The target is a DUF2384 domain-containing protein from Gemmatimonadota.

Target sequence: MARTRSSAATSLRAAERLDSIASVLGSDAAVAEVLGVSRAQPGRWREGQAPDPENRDRIIGLDAVIALLSGFLAESSIPKWLNGVNAYLDNRRPISVLREGRVSDVIAAIEAQKSGGYA

Starting minibinder sequence: SFSFPTLLTIVRVALKLLIQALREEKGGKLDEEGKDEVREDAKEYYEENKDEYFAGYDQEKLKREMAKILEKLFEESDKQ

Here is the predicted structure of the unmutated complex.
């Protein structure tokens, strides 16, 4: 095992990321809601069903977003941020933008918010 | 799958986290030995994903861009 400090957080295997995501969001049901899939879908992924490419991308993007948010938000505030109307995203909710595959836009909004909030 | 620029954004997040984790472990800014440790972690990150998630992308270009991103992140980290 060559893995050390953050390799679980940097893995791009969707099933491994689901545990981390569900821990932050509070449940598989919350994960399903954020990703826009059926409530049963996260369980199927954990049981070995490979996500289709679109959902794989959504899981990977969501994980990256959560990792960035953890750097400046309390963990309990992350679901609220994902669901809140965000001025850096043209008054859209970050979860809606993520579902569209626009993870770069959400990451840019996080970076902009960190910079503006710092001042 | 993501466009290449979007993939690089995901990669930048991962590399930034590797730097942050080692800085926390070391208790401060990275010296060149610490940066070499992160470079090895970044190679491992690439190798873990090259046959699956990264497989659809230009591998040589991805490796070059990852190296460039990492060096820029080191420069930014040194200012903090």
């Amino acid at each position: 095992m060559a893995r050390t400090r953050s390799s679980a957080a940097t893995s791009l295997r969707a099933a491994e990321r689901l545990d981390s995501i569900a821990s932050v969001l509070g449940s598989d049901a919350a994960v399903a809601e954020v990703l826009g899939v059926s409530r049963a879908q996260p369980g199927r992924w954990r049981e070995g069903q490979a996500p289709d490419p679109e959902n794989r991308d959504r899981i990977i993007g969501l994980d990256a977003v959560i990792a960035l948010l953890s750097g400046f938000l309390a963990e309990s505030s992350i679901p609220k941020w994902l669901n809140g109307v965000n001025a850096y995203l043209d008054n859209r909710r970050p979860i809606s933008v993520l579902r569209e595959g626009r993870v770069s836009d959400v990451i840019a909004a996080i970076e902009a918010q960190k910079s503006g909030g710092y001042a | 799958s993501f466009s290449f620029p979007t993939l690089l954004t995901i990669v930048r997040v991962a590399l930034k986290l590797l730097i942050q984790a080692l800085r926390e472990e070391k208790g401060g800014k990275l010296d060149e030995e610490g940066k070499d440790e992160v470079r090895e972690d970044a190679k491992e990150y690439y190798e873990e994903n090259k046959d699956e998630y990264f497989a659809g992308y230009d591998q040589e270009k991805l490796k070059r861009e990852m190296a460039k991103i990492l060096e820029k992140l080191f420069e930014e980290s040194d200012k903090q």

The structures here are computed models, so every effect on binding is a prediction rather than a measurement.

## Variant 1: L17K

L17K is predicted to be beneficial relative to the starting design. In the binder's first helix, leucine only grazes target A67, whereas lysine forms a salt bridge with target D63. That pairing plausibly outweighs the nearby positive charge of target R17 and the loss of binder T6's hydrogen bond to target S104. This variant becomes the reference, the design that later edits build on.

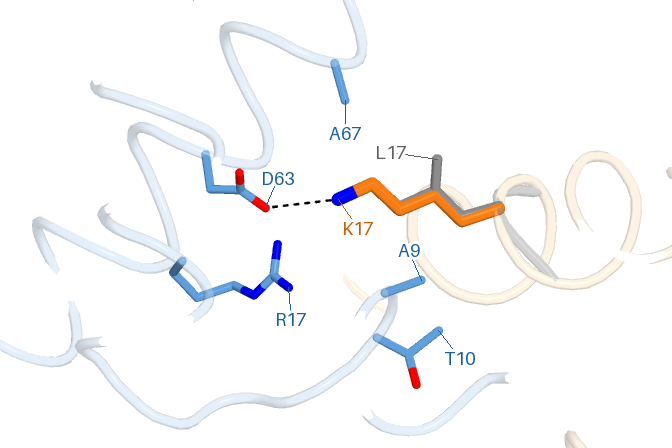
L17K near target R17, D63 and A67, with the old binder overlaid on the new pose, the old side chain gray, the new one orange and target residues blue. The close-ups each come from a single predicted structure, whose polar contacts are dashed; the description keeps to bonds found in a majority of the models.

## Variant 2: I10Y+Y45S

I10Y+Y45S is predicted to be strongly deleterious. In the reference, binder I10 in helix 1 rests against target I60, and binder Y45 in helix 2 against target T10. The variant cannot be placed reliably, so its contacts are unknown. Crowding by the new tyrosine or lost packing at the small serine could be responsible.

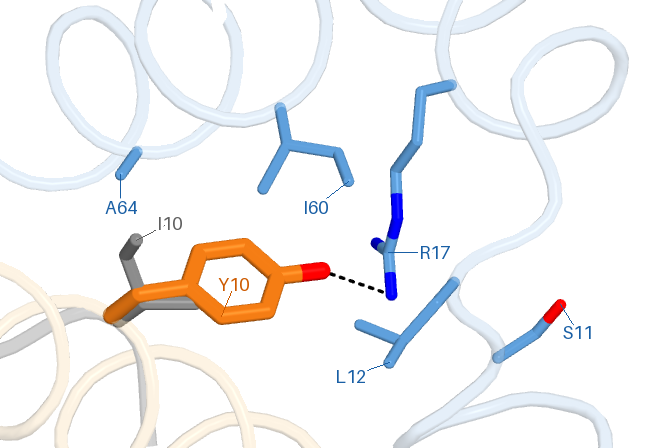
I10Y with target L12, I60 and A64.

## Variant 3: E25D+E44R+E48P+N49D

The prediction for E25D+E44R+E48P+N49D is strongly deleterious. The binder shifts, with positions 25 and 48 losing their salt bridges to target R5 and R3, respectively. Binder D49 trades packing on target L12 for a backbone hydrogen bond with target R5, and binder R44 sits near target R13 and R17. Charge repulsion and a proline within helix 2 are both plausible costs.

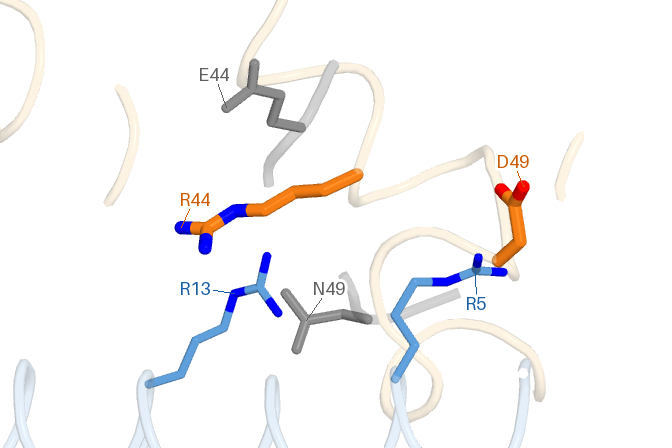
E44R and N49D near target R5 and R13, with the old binder overlaid on the new pose.

## Variant 4: E33K

E33K is predicted to be neutral. Neither side chain at this helix 2 position makes lasting contact with the target, which probably explains why a full charge reversal is tolerated. We keep the reference.

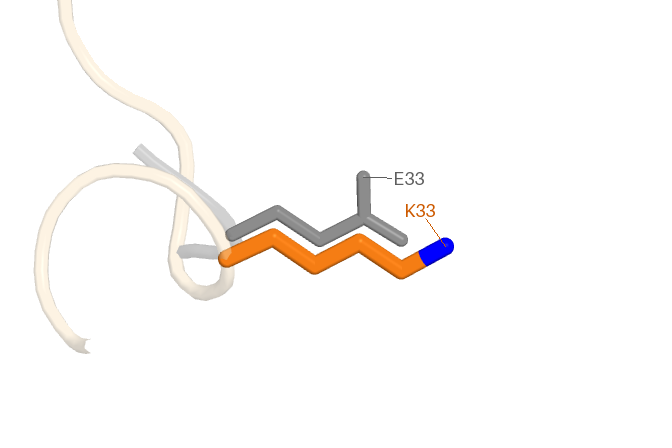
E33K, with no target residue close enough to show.

## Variant 5: S1N+F2M+D41N+Y53A

Together, S1N+F2M+D41N+Y53A are predicted to be highly deleterious. At the binder's N-terminus, N1 loses the backbone hydrogen bond to target D57, and M2 no longer reaches target I60. Uncharged binder N41 gives up the salt bridge with target R5. In the loop after helix 2, binder A53 still touches target R56 but leaves target L12 and I60. The pose moves too, and we cannot apportion the blame.

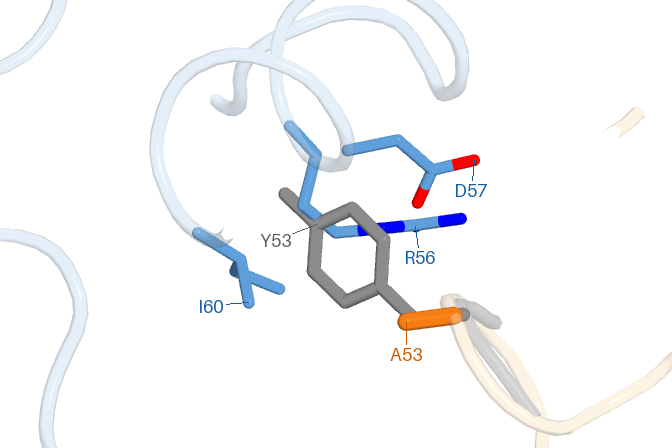
Y53A near target R56, D57 and I60, with the old binder overlaid on the new pose.

## Variant 6: F2Y+E44A

F2Y+E44A is also predicted to be strongly deleterious. Binder F2 lies against target D57 and I60; tyrosine instead hydrogen-bonds to the backbone of target D57 and leans on target V103. The binder moves, and its S1 loses its own bond to target D57. Binder position 44 has no stable contact before or after, so the added hydroxyl is a suspect, though untested alone.

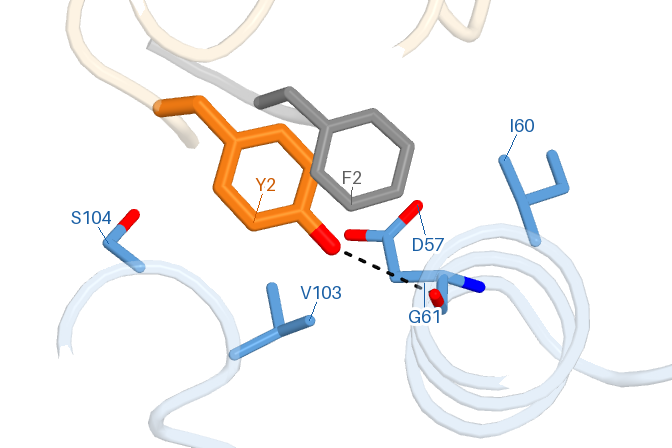
F2Y with target D57, I60 and V103.

## Variant 7: L7F+A14D

For L7F+A14D, the predicted effect is strongly beneficial. Both edits are in helix 1, where position 7 stays clear of the target. Binder A14 touches target T10, but in the shifted pose D14 packs against target L12 and forms a salt bridge with target R17, despite the like charge of target D63 nearby.

Binder D14 and K17 now offer opposite charges to target R17 and D63. This complementarity is an attractive explanation, although F7 may contribute through the binder's fold. We adopt this variant as the reference.

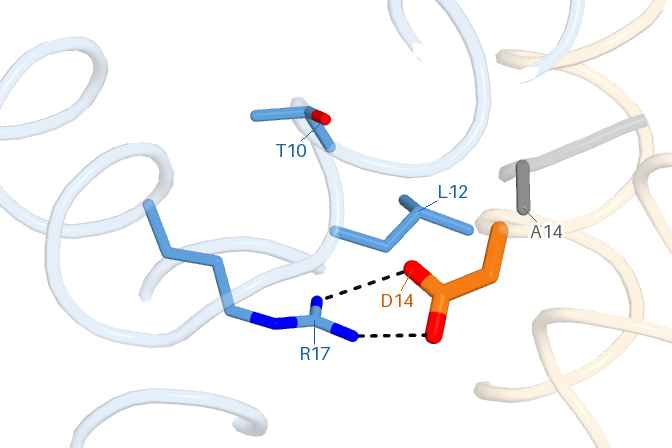
A14D with target T10, L12 and R17.

## Variant 8: K17R+L18I+L22K+E75K

K17R+L18I+L22K+E75K is predicted to be deleterious. Binder R17 keeps the salt bridge with target D63 but loses lysine's packing on target L12, and binder I18 lacks leucine's contacts with target A8 and L12. Binder positions 22 and 75 remain unengaged. As the pose changes, binder E48 and E52 lose their salt bridges to target R13 and R56, so the cost may be spread across the interface.

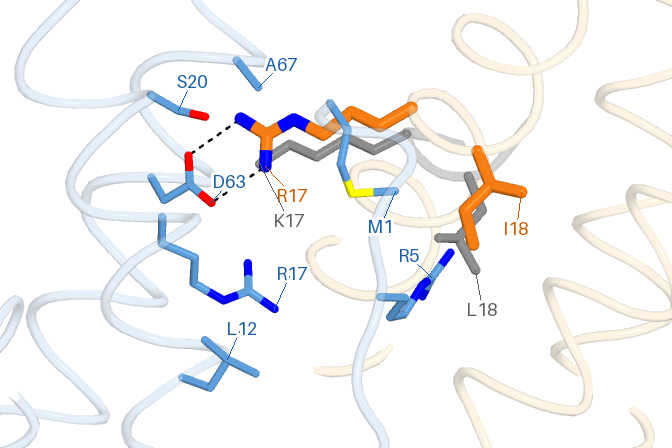
K17R and L18I with target L12, R17 and D63.

## Variant 9: S3D+L18I+I19V+E33K

The combination S3D+L18I+I19V+E33K is predicted to be beneficial. This time binder I18 preserves the packing against target A8 and L12, so isoleucine can fit here. Binder D3 just brushes target S104, and binder V19 and K33 stay out of the interface.

The gains appear at unedited positions: binder E37 forms a salt bridge with target R5, while binder D41 packs against target S7 and hydrogen-bonds to the backbone of target A8. The contacts do not reveal which edit brings this about. All four enter the new reference.

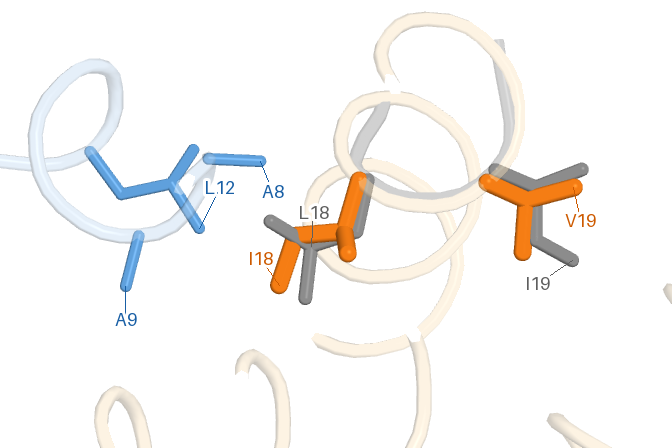
L18I and I19V with target A8, A9 and L12.

## Variant 10: F2A+Y45L+E52D+Y53E

F2A+Y45L+E52D+Y53E carries a large deleterious effect in the prediction. Binder A2 gives up the ring's packing on target D57 and V103. Binder L45 still touches target L12, and binder D52 still pairs with target R56. Binder E53 gains a salt bridge to that arginine, but leaves target I60 and puts negative charge beside target D57. The extra bridge seems insufficient to make up for removing three aromatic side chains.

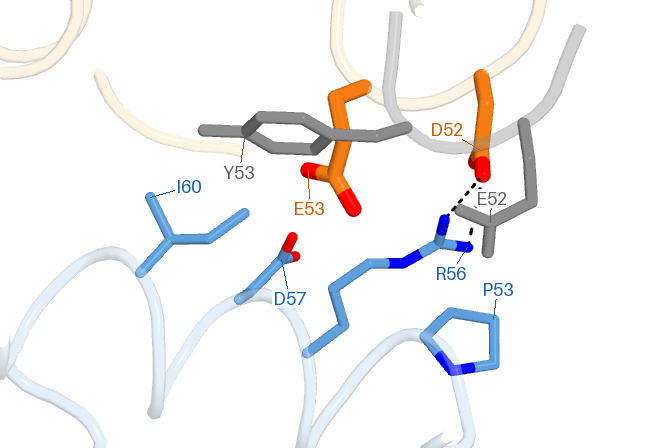
Y53E and E52D with target R56, D57 and I60.

## Variant 11: I18V+E25Y

I18V+E25Y is predicted to be deleterious. The shorter valine at binder position 18 reaches target A8 but no longer L12. At the end of helix 1, binder Y25 packs against target T4 and R5, the latter only grazed by the glutamate, while binder E40 loses its salt bridge to that arginine. Either the thinner hydrophobic contact or the rearrangement around target R5 could account for the result.

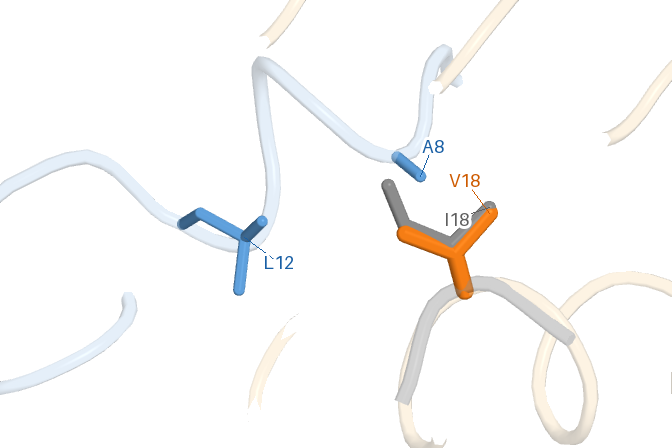
I18V with target A8 and L12.

## Variant 12: T6V+D14V+E44D+Y53T

We get a strongly deleterious prediction for T6V+D14V+E44D+Y53T. Binder V6 adds packing on target I107, but V14 cannot keep the salt bridge to target R17. Shortening binder E44 costs its hydrogen bond to target S7 and its salt bridge to target R13, suggesting that reach matters as well as charge. Binder T53 only skims target R56 and I60, where tyrosine packs against both.

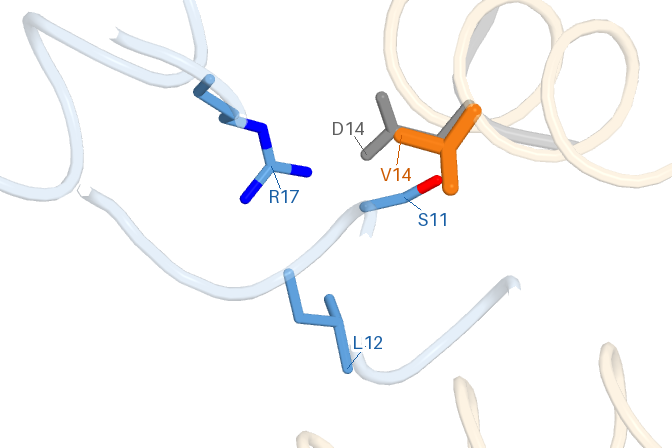
D14V with target S11, L12 and R17.

## Variant 13: A21V

The predicted effect of A21V is neutral. Valine in helix 1 turns a glancing contact with target A8 into proper packing, but this small addition appears to count for little. The reference keeps alanine.

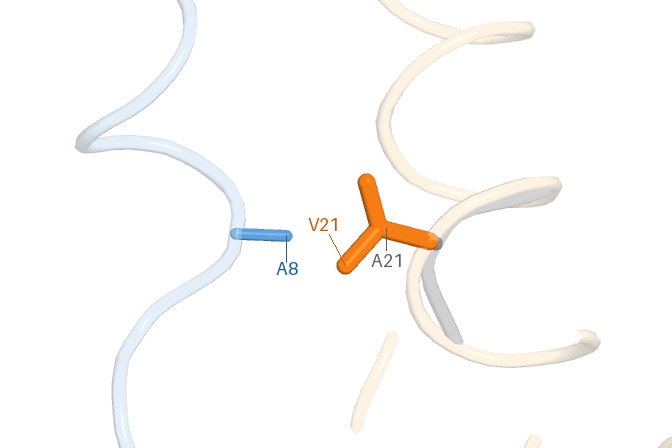
A21V with target A8.

## Variant 14: Y45F

Y45F is predicted to be deleterious. Both rings pack against target L12, and the hydroxyl has no evident partner on the target. Yet without it, binder E40 loses its salt bridge to target R5 and binder Y53 its packing on target R56. The hydroxyl may help position this part of the binder, though the local contacts do not show how.

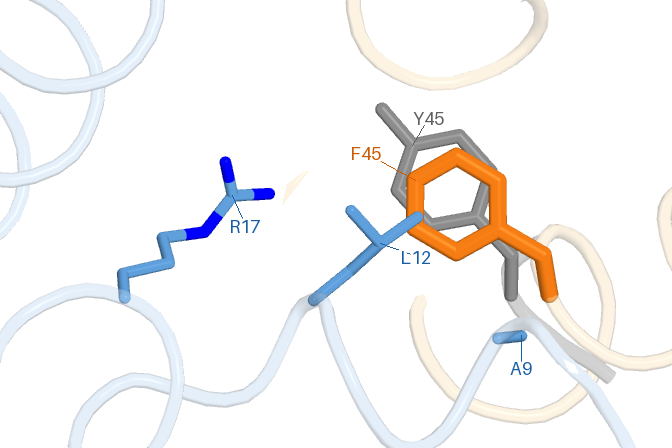
Y45F with target A9, L12 and R17.

## Variant 15: E52D

On its own, E52D is predicted to be neutral. In the loop after helix 2, glutamate packs against target R56 and forms a salt bridge with it, whereas aspartate hardly reaches it. That bridge therefore seems dispensable, and this edit is unlikely to explain variant 10 by itself. The reference is unchanged.

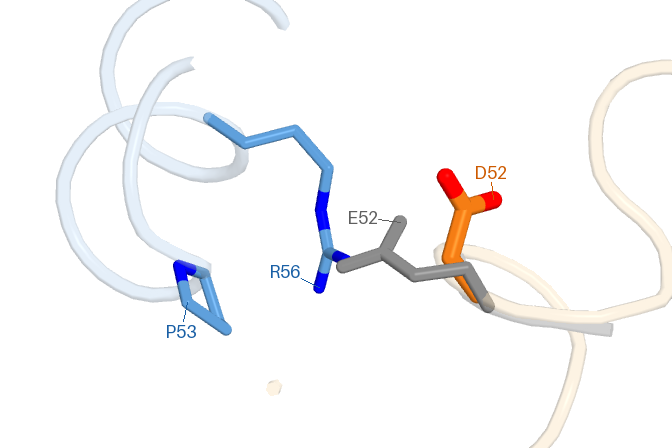
E52D with target P53 and R56.

## Variant 16: T9V+D14A+K17R+Y53I

T9V+D14A+K17R+Y53I is predicted to be severely deleterious. Binder V9 adds contact with target L68, and binder R17 retains the bridge to target D63. However, binder A14 loses the bridge to target R17, and binder I53 makes only glancing contacts around target R56 and I60. In the altered pose, binder positions 14, 17 and 18 all come off target L12, which suggests a loosening of the interface's center.

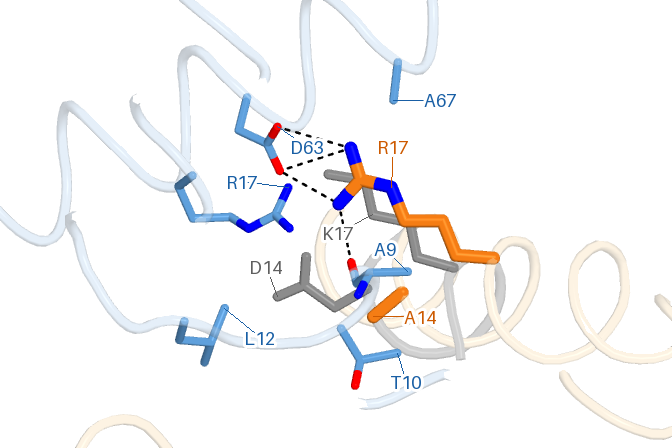
K17R and D14A with target L12, R17 and D63.

## Variant 17: L22A

For L22A, the prediction is deleterious. This helix 1 leucine only brushes target R5 and A8, and alanine touches neither. Binder E37 and E40 also lose their salt bridges to target R5, which pairs with binder E48 instead. The leucine's bulk may help keep that arginine beside its usual partners.

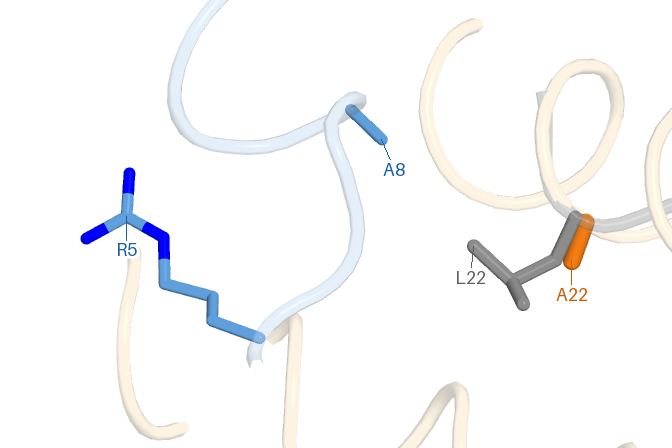
L22A with target R5 and A8.

## Variant 18: D3E+L22I

D3E+L22I is predicted to be neutral. Binder E3 drops a marginal contact with target S104, while binder I22 keeps leucine's light touch on target R5 and A8. This fits the idea that position 22 needs hydrophobic bulk rather than leucine specifically. Neither edit is carried forward.

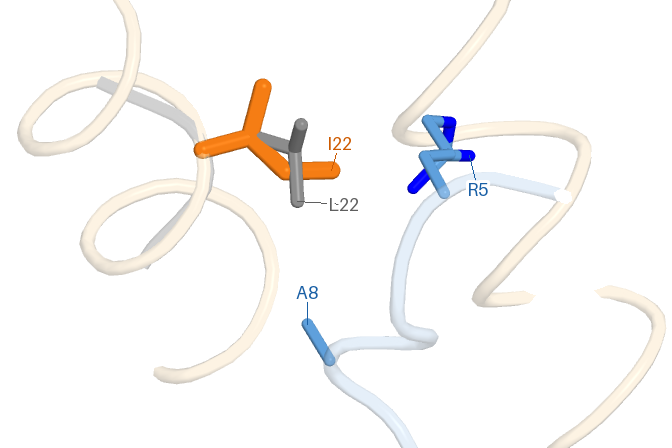
L22I with target R5 and A8.

## Variant 19: D14W+E37Y+D41Q+Y53W

D14W+E37Y+D41Q+Y53W is predicted to be strongly deleterious. Binder W14 lies against target R17 without the salt bridge, and binder Y37 and Q41 disengage from the target, losing their bridges to its R5. Binder W53 preserves the packing on target R56 and I60, but the pose shifts and binder I18 leaves target A8 and L12. Losing the acidic partners of these arginines is a likely cause.

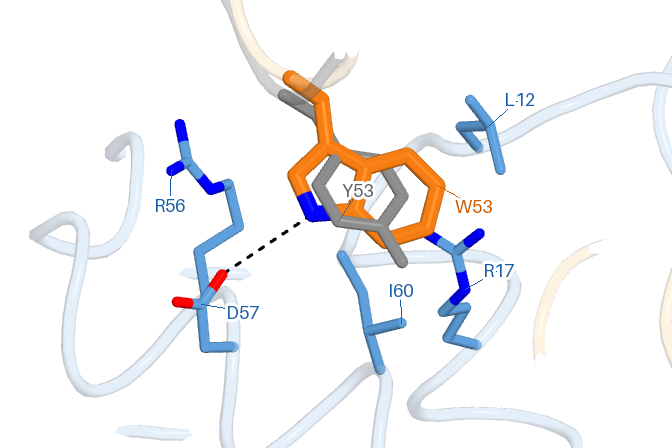
D14W+E37Y+D41Q+Y53W, showing Y53W with target R56, D57 and I60.

## What the target wants from a binder

The best design is variant 9, which carries S3D+L7F+A14D+L17K+L18I+I19V+E33K. It has a confidently modeled interface and is predicted to be a large improvement on the start.

Final sequence: SFDFPTFLTIVRVDLKKIVQALREEKGGKLDEKGKDEVREDAKEYYEENKDEYFAGYDQEKLKREMAKILEKLFEESDKQ

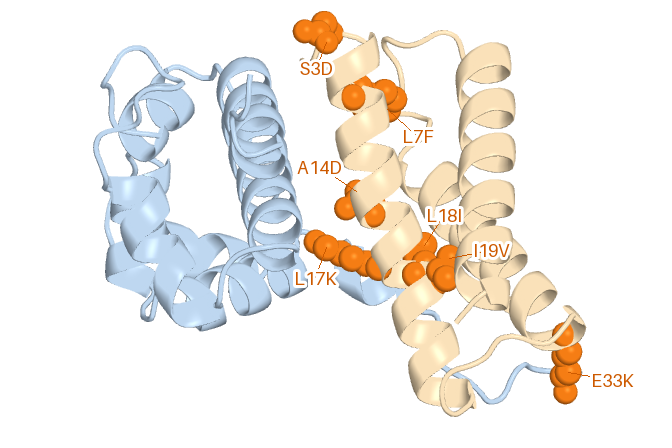
The final complex, with the target pale blue, the binder pale orange and side chains that differ from the start as orange spheres.

The predictions favor matched charges on binder helix 1, with D14 facing target R17 and K17 facing target D63. On helix 2 they favor acidic side chains: binder E37, E40 and D41 around target R5, and E44 and E48 toward target R13.

They also favor hydrophobic packing. Leucine or isoleucine at binder position 18 and tyrosine at 45 cover target L12, and a similarly bulky aliphatic residue suits position 22. Binder F2 rests on target D57 and V103, binder I10 and V13 on target A64, and binder Y53 on target R56 and I60. Every variant replacing F2, I10 or Y53 is predicted to be strongly deleterious, although each includes other edits.

Binder positions 3, 21, 33 and 52 tolerate the changes tried. Elsewhere, the predictions argue against removing the acids that face the target's arginines, shrinking the hydrophobic side chains, or deleting the hydroxyl of binder Y45.